The target is azurin, a small copper-binding protein, from Verrucomicrobiota: MKNTLTLALALLALVATTGCGPKDSSSSGTTAAAPAPQSGPRTIEITAGDDMKYSVTAIEAKPGEEITVILTNKGTQPKEVMGHNWILLKAGVDAAAFDAAAVQAGATKDYFPADKADQVLQHIPLMGPRKSGQVTFKVPTEPGEYTFLCSFPAHFQVGMKGTLTVK

The starting design is a 71-residue minibinder: QDLAIVLEMDEVKSVEEVKEEAKKQLIKEGFPIDSEGKLWVAVRKKDGSPMLFIFLLDNGELTLLASNVKQ

Co-folded model of the target and the binder:
């Protein structure tokens, strides 16, 4: 367990909710009645499961807005059969070509084509059942449509994808 | 070397039907049927959730390794 200490930092990720709710009893007792700023980055919760679908396929954001995307795999099938990730591509990237390269990268690379990382704005790594991952980032300042997808084999091809619209 | 394809099938009567359609699709797309590797086959049906079949492709033969549905 070296990763146990990392899990304690993952509690910090739960506490990344630091700006949020659980402090409602504590923070109500603590003055930090800081008004609107408690909102932090907007959180977009996406689930995926054994049906190879994202629960959210359209995200709208303002240029340069900071957002947090949380992906939860609510499925029950093993990572090797039904893994899910979330990969946000740069504008103008050929998503089908990227997905094909991810399939070729294979299971040992968790279906992430490292030699095409320059086409990726952000990603949440491949997860097995009942796992969650997240990423916080500033969306692009350039208005437009940005594709996101799951690169586990076949998932993009059956429609496991969506669009981040910056406007 | 892994490959992924999608089939459009209104209904699936058997795994053998999926294998035959998958081989036809590989040939149609110009993939070498004599290669070795995993073949991921998603079946989009008219109704219901897509099905997923994972085959071992070896010497022109497909062997079912896993599926997200009962056979």
């Amino acid at each position: 367990m070296k990763n146990t200490l990392t899990l304690a930092l993952a509690l910090l990720a739960l506490v990344a909710t630091t700006g949020c709710g659980p402090k409602d009893s504590s923070s109500s007792g603590t003055t930090a009645a800081a008004p609107a700023p408690q909102s932090g980055p907007r959180t977009i919760e996406i689930t995926a499961g054994d049906d190879m679908k994202y629960s959210v396929t359209a995200i709208e954001a303002k240029p340069g807005e900071e957002i947090t995307v949380i992906l939860t795999n609510k499925g029950t099938q093993p990572k090797e059969v039904m893994g899910h990730n979330w990969i946000l591509l740069k504008a103008g990237v050929d998503a089908a070509a990227f997905d094909a390269a991810a399939v070729q990268a294979g299971a040992t690379k968790d279906y992430f084509p490292a030699d095409k990382a320059d086409q990726v704005l952000q990603h949440i790594p491949l997860m097995g059942p009942r796992k969650s991952g997240q990423v916080t980032f500033k969306v692009p300042t350039e208005p437009g449509e940005y594709t996101f997808l799951c690169s586990f084999p076949a998932h993009f091809q059956v429609g496991m994808k969506g669009t981040l619209t910056v406007k | 070397q892994d490959l992924a394809i999608v089939l459009e099938m209104d209904e699936v009567k058997s795994v053998e039907e999926v294998k035959e359609e998958a081989k036809k699709q590989l040939i149609k797309e110009g993939f070498p049927i004599d290669s070795e590797g995993k073949l991921w086959v998603a079946v989009r049906k008219k109704d219901g959730s897509p099905m997923l079949f994972i085959f071992l492709l070896d010497n022109g033969e497909l062997t079912l390794l896993a599926s997200n549905v009962k056979q």

Three binder strands meet the target's loops and helices. On the first, Ala4 rests on target Pro153 and Ala154, and Val6 on Gln157 and Val158. On the second, Trp40 covers target Phe152 and Pro153, while Arg44 hydrogen-bonds to the backbone of Gln157. On the third, Pro50 and Leu52 lie against target Met52, and Ile54 against Val81.

All structures and binding effects here come from computation, not experiment. Each mutant changes one binder residue and is compared with the parent, the best design up to that point.

What does p.Pro50Lys do on the third strand?

Predicted affinity increases, and this mutant becomes the parent. Lysine keeps proline's contacts with target Met52 and Val158 and adds a hydrogen bond to the Met52 backbone. Binder Arg44 also moves its hydrogen bond from target Gln157 to Val158, and binder Leu52 reaches target Met82, so the gain may be spread over several contacts.

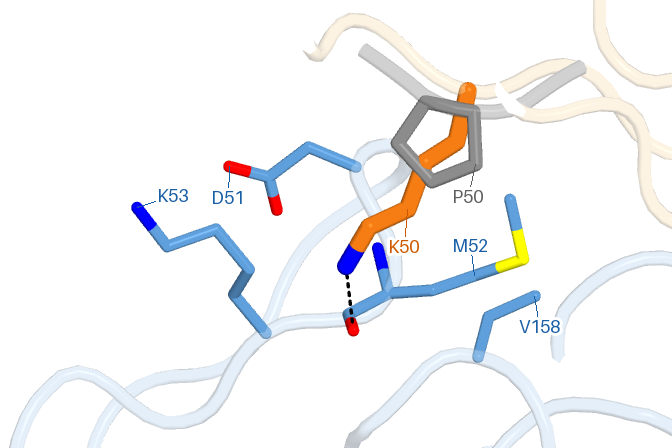
p.Pro50Lys beside target Met52 and Val158, with the old side chain gray, the new one orange and target residues blue. These views use one predicted model apiece and draw its polar contacts as dashes; only those that persist from model to model count as bonds in the text.

How does p.Trp40Asp fare on the second strand?

It is predicted to bind far more weakly. In the parent, tryptophan lies against target Tyr111, Phe152 and Pro153, whereas the mutant has no reliable placement. A short, charged side chain is probably a poor cover for these rings.

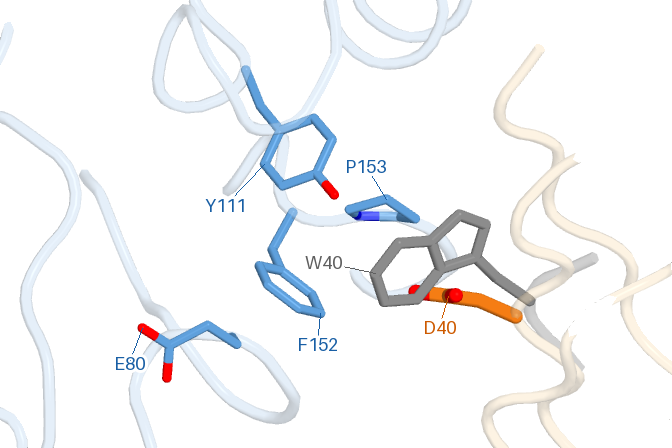
p.Trp40Asp near target Tyr111, Phe152 and Pro153.

Two residues along, what comes of p.Ala42Glu?

Predicted affinity decreases sharply, and no dependable complex emerges. Alanine's methyl group touches target Val158, and glutamate likely forces both bulk and charge into that nonpolar contact.

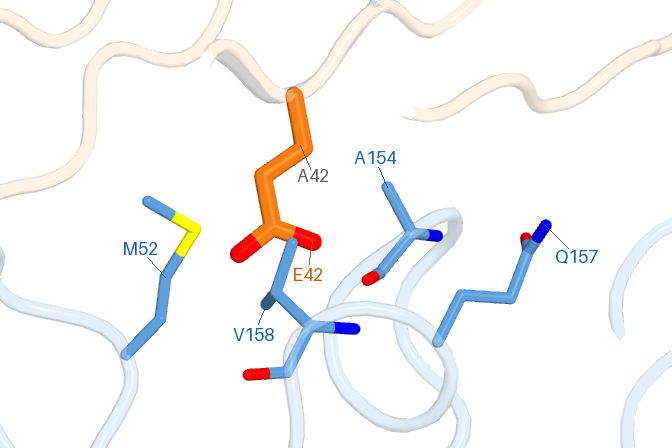
p.Ala42Glu overlaid on the parent's pose, near target Met52, Ala154 and Val158.

And p.Ala42Phe, with an uncharged ring?

This too is computed to be highly unfavorable, leaving the binder's position uncertain. Since phenylalanine is nonpolar, the result suggests a shortage of room beside target Val158.

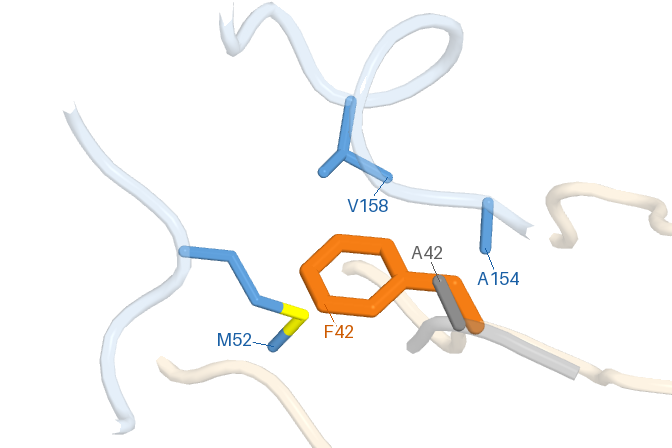
p.Ala42Phe near target Met52, Ala154 and Val158.

What happens with p.Lys50Met?

The mutant is predicted to bind worse, so lysine stays. Methionine still touches target Met52 and Val158 but lacks the hydrogen bond to the Met52 backbone. Binder Arg44 also loses target Val158, and binder Leu52 loses target Met52. Lysine's polar tip seems to offer something that a nonpolar chain of similar length cannot.

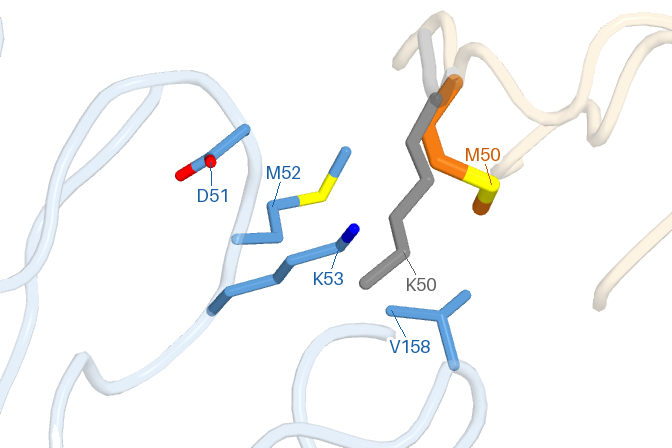
p.Lys50Met beside target Met52 and Val158.

What follows from reversing a charge with p.Arg44Asp?

Predicted affinity decreases. Arginine leans on target Val158 and hydrogen-bonds to its backbone, while aspartate makes no lasting contact, probably because it is short and cannot donate that bond. Binder Lys50 loses its bond to target Met52 as well.

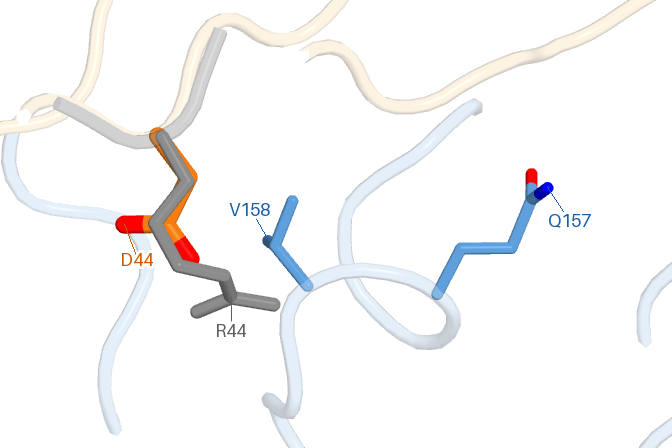
p.Arg44Asp near target Gln157 and Val158.

How does a binder loop respond to p.Asn68Arg?

The change is computed to be strongly unfavorable. Asparagine hydrogen-bonds to the backbone of target Asp50 and nestles against Gln77 and Met82. With arginine no trustworthy arrangement is found, perhaps because it is too long for that niche.

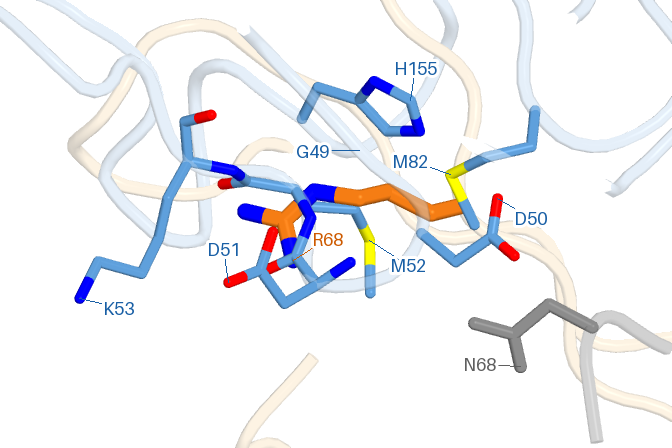
p.Asn68Arg overlaid on the parent's pose, near target Asp50, Met52 and Met82.

What is the effect of p.Ile5Tyr on the first strand?

It is predicted to bind more weakly. Both side chains only graze target Ala154 and Gln157. Binder Arg44 stops resting on target Val158, but the contacts at position 5 do not explain the decline.

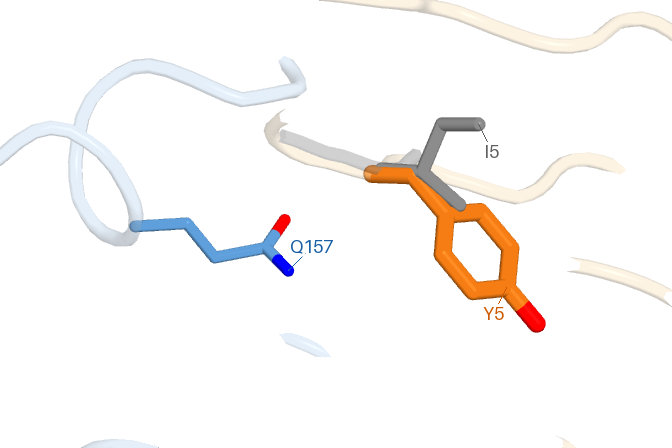
p.Ile5Tyr near target Gln157.

What about a positive charge, through p.Ala42Arg?

Predicted affinity decreases steeply, with no credible binding arrangement. Acidic, aromatic and basic replacements have now all fared badly against target Val158, pointing to their shared feature: each is much larger than alanine.

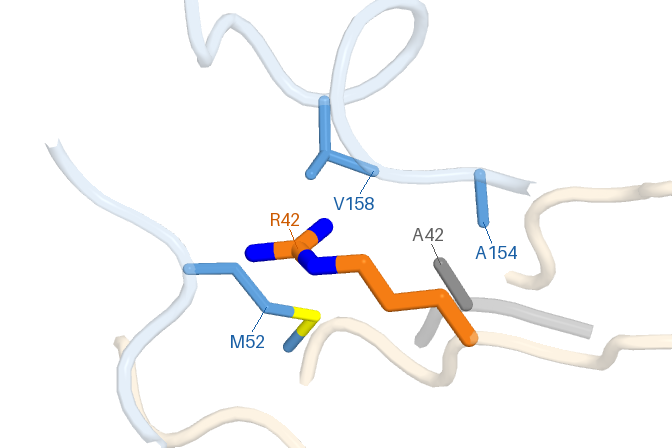
p.Ala42Arg near target Met52, Ala154 and Val158.

How does p.Trp40Arg compare with the parent?

It is predicted to bind much worse, and its placement is unresolved. Arginine is far longer than aspartate yet also makes a poor substitute over target Tyr111, Phe152 and Pro153. This patch appears to disfavor charge of either sign.

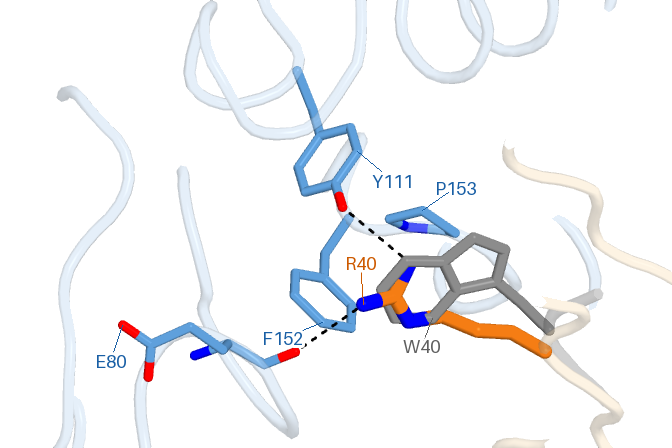
p.Trp40Arg near target Glu80, Tyr111, Phe152 and Pro153.

Back on the first strand, what does p.Val6Arg bring?

It brings a large decrease in predicted affinity. Valine fits against target Gln157 and Val158, but the mutant has no convincing fit. Arginine's length, its charge or both could be responsible.

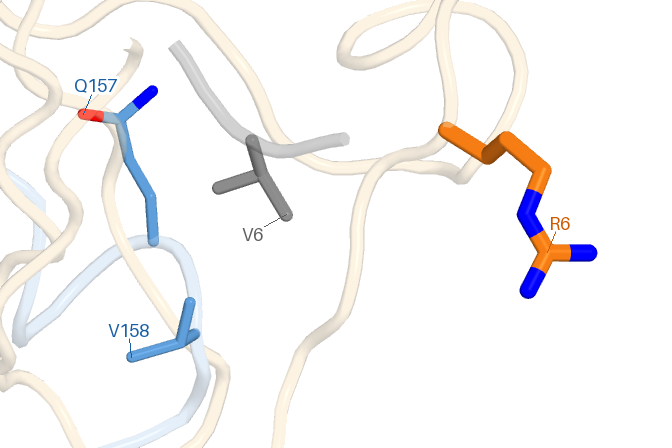
p.Val6Arg overlaid on the parent's pose, near target Gln157 and Val158.

Where does p.Asn68Leu lead?

The mutant is predicted to bind far more weakly and cannot be placed reliably. Leucine is close to asparagine in size, but its side chain cannot hydrogen-bond to the backbone of target Asp50. Together with the arginine result, this suggests the site needs both compactness and polarity.

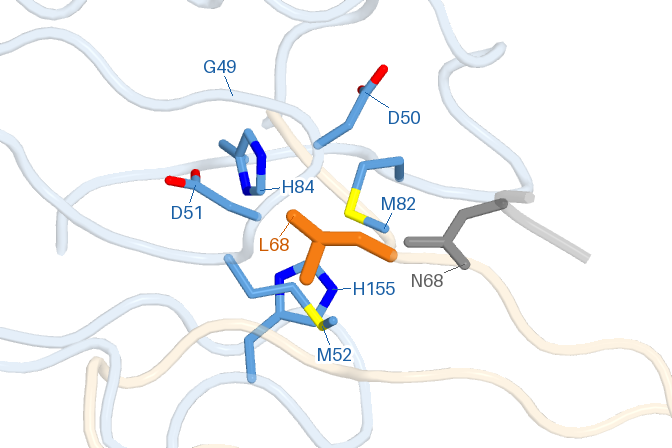
p.Asn68Leu overlaid on the parent's pose, near target Asp50, Met52 and Met82.

What does the model make of p.Trp40Ile?

This mutant is predicted to bind more tightly and takes over as the parent. Isoleucine keeps the contact with target Pro153 while giving up Tyr111 and Phe152. Its nonpolar character plausibly suits the patch, though the reduced contact does not explain why it beats tryptophan.

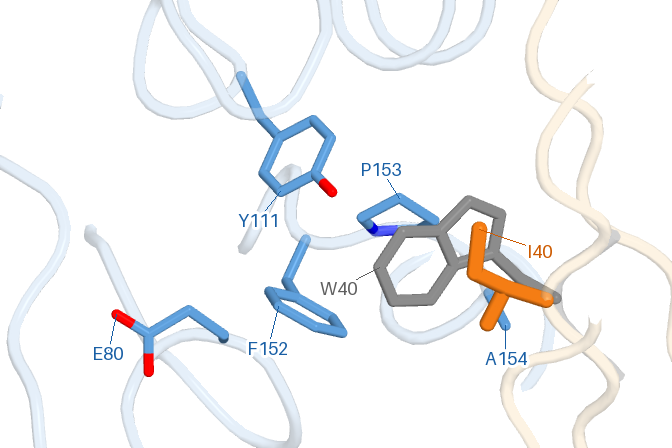
p.Trp40Ile near target Tyr111, Phe152 and Pro153.

On the fourth strand, how does p.Ala66Tyr turn out?

It is computed to be unfavorable. Alanine only brushes target Val81, whereas tyrosine presses against Val81 and Gln77 and hydrogen-bonds to the latter. However, binder Asn68 loses its hold on target Asp50 and Gln77, and binder Lys50 loses a bond that the parent makes to the target's Asp51 backbone. The new contacts apparently cost more than they return.

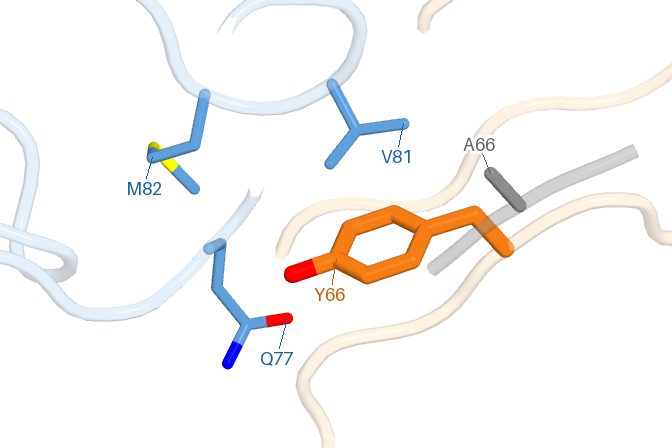
p.Ala66Tyr near target Gln77, Val81 and Met82.

What happens when p.Arg44Asn introduces a neutral amide?

Predicted affinity decreases. Asparagine scarcely reaches target Val158, and arginine's hydrogen bond is gone. Binder Lys50 also loses its bond to target Asp51 and sits near the like-charged target Lys53. Because neutral and acidic replacements both fall short, arginine's reach or positive charge probably matters.

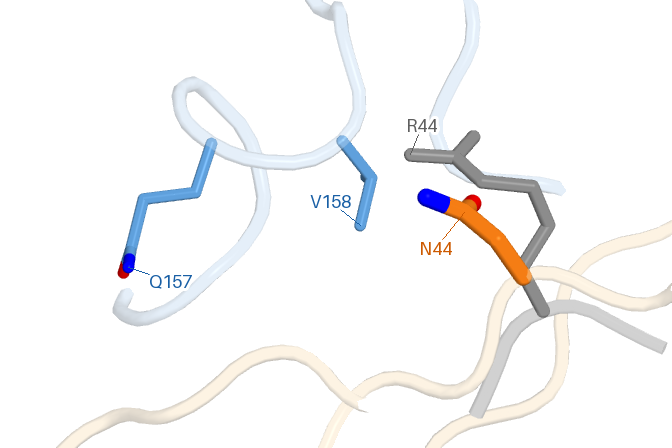
p.Arg44Asn near target Gln157 and Val158.

How does p.Ile40Phe perform?

It is predicted to bind better and becomes the new parent. Phenylalanine keeps target Pro153 and regains Phe152, and binder Ala42 settles against target Val158, although binder Lys50 loses its bond to target Asp51. A single aromatic ring may match this patch more closely than either isoleucine or the bulkier tryptophan.

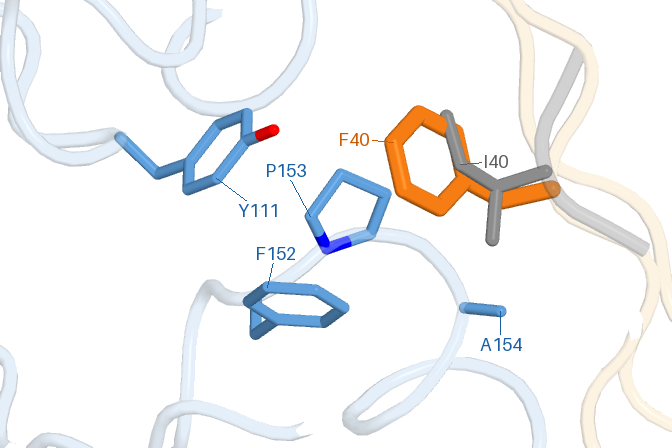
p.Ile40Phe near target Phe152 and Pro153.

And what of p.Phe40Glu?

Predicted affinity decreases greatly, so phenylalanine remains. The ring that covered target Phe152 and Pro153 is gone, and no dependable complex forms in the model. As with aspartate and arginine, charge on a nonpolar patch is the likely cause.

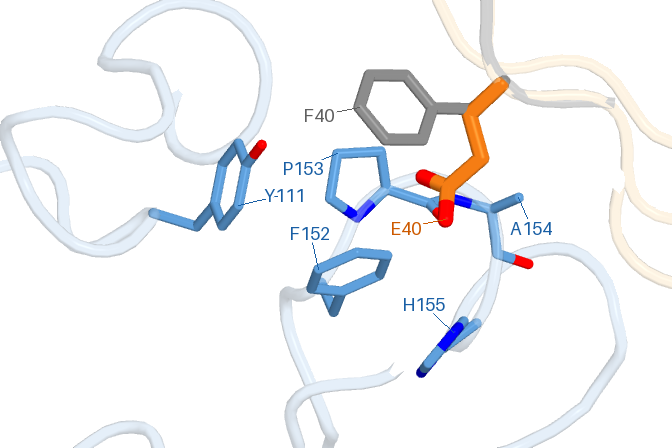
p.Phe40Glu overlaid on the parent's pose, near target Phe152 and Pro153.

The best design overall carries p.Trp40Phe + p.Pro50Lys and is predicted to bind far more tightly than the start, with a confidently modelled interface: QDLAIVLEMDEVKSVEEVKEEAKKQLIKEGFPIDSEGKLFVAVRKKDGSKMLFIFLLDNGELTLLASNVKQ

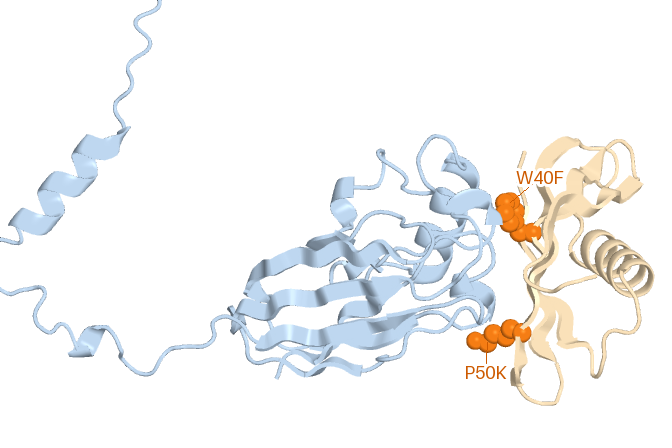
The whole final complex, with the target pale blue, the binder pale orange and the side chains that differ from the start as orange spheres.

What, then, does this target want from a binder?

The predictions favor a nonpolar center with well-placed hydrogen-bond donors around it. Binder position 40 should cover target Phe152 and Pro153 with an uncharged, hydrophobic side chain, phenylalanine being the best tried. Beside target Val158, the binder does best with a small alanine at 42, valine rather than arginine at 6, and a long arginine at 44 that reaches the backbone. Lysine is favored at 50, against target Met52 and Val158, though its hydrogen bonds vary between models and are absent from the final one. At 68, a compact asparagine bonds to the target's Asp50 backbone. Binder Ala4, Leu52 and Ile54 add nonpolar contacts but were never varied.

The predictions argue against charge at 40, bulk at 42, short side chains at 44, arginine or leucine at 68, and tyrosine at 5 or 66. An added contact is worth little if it displaces those already there.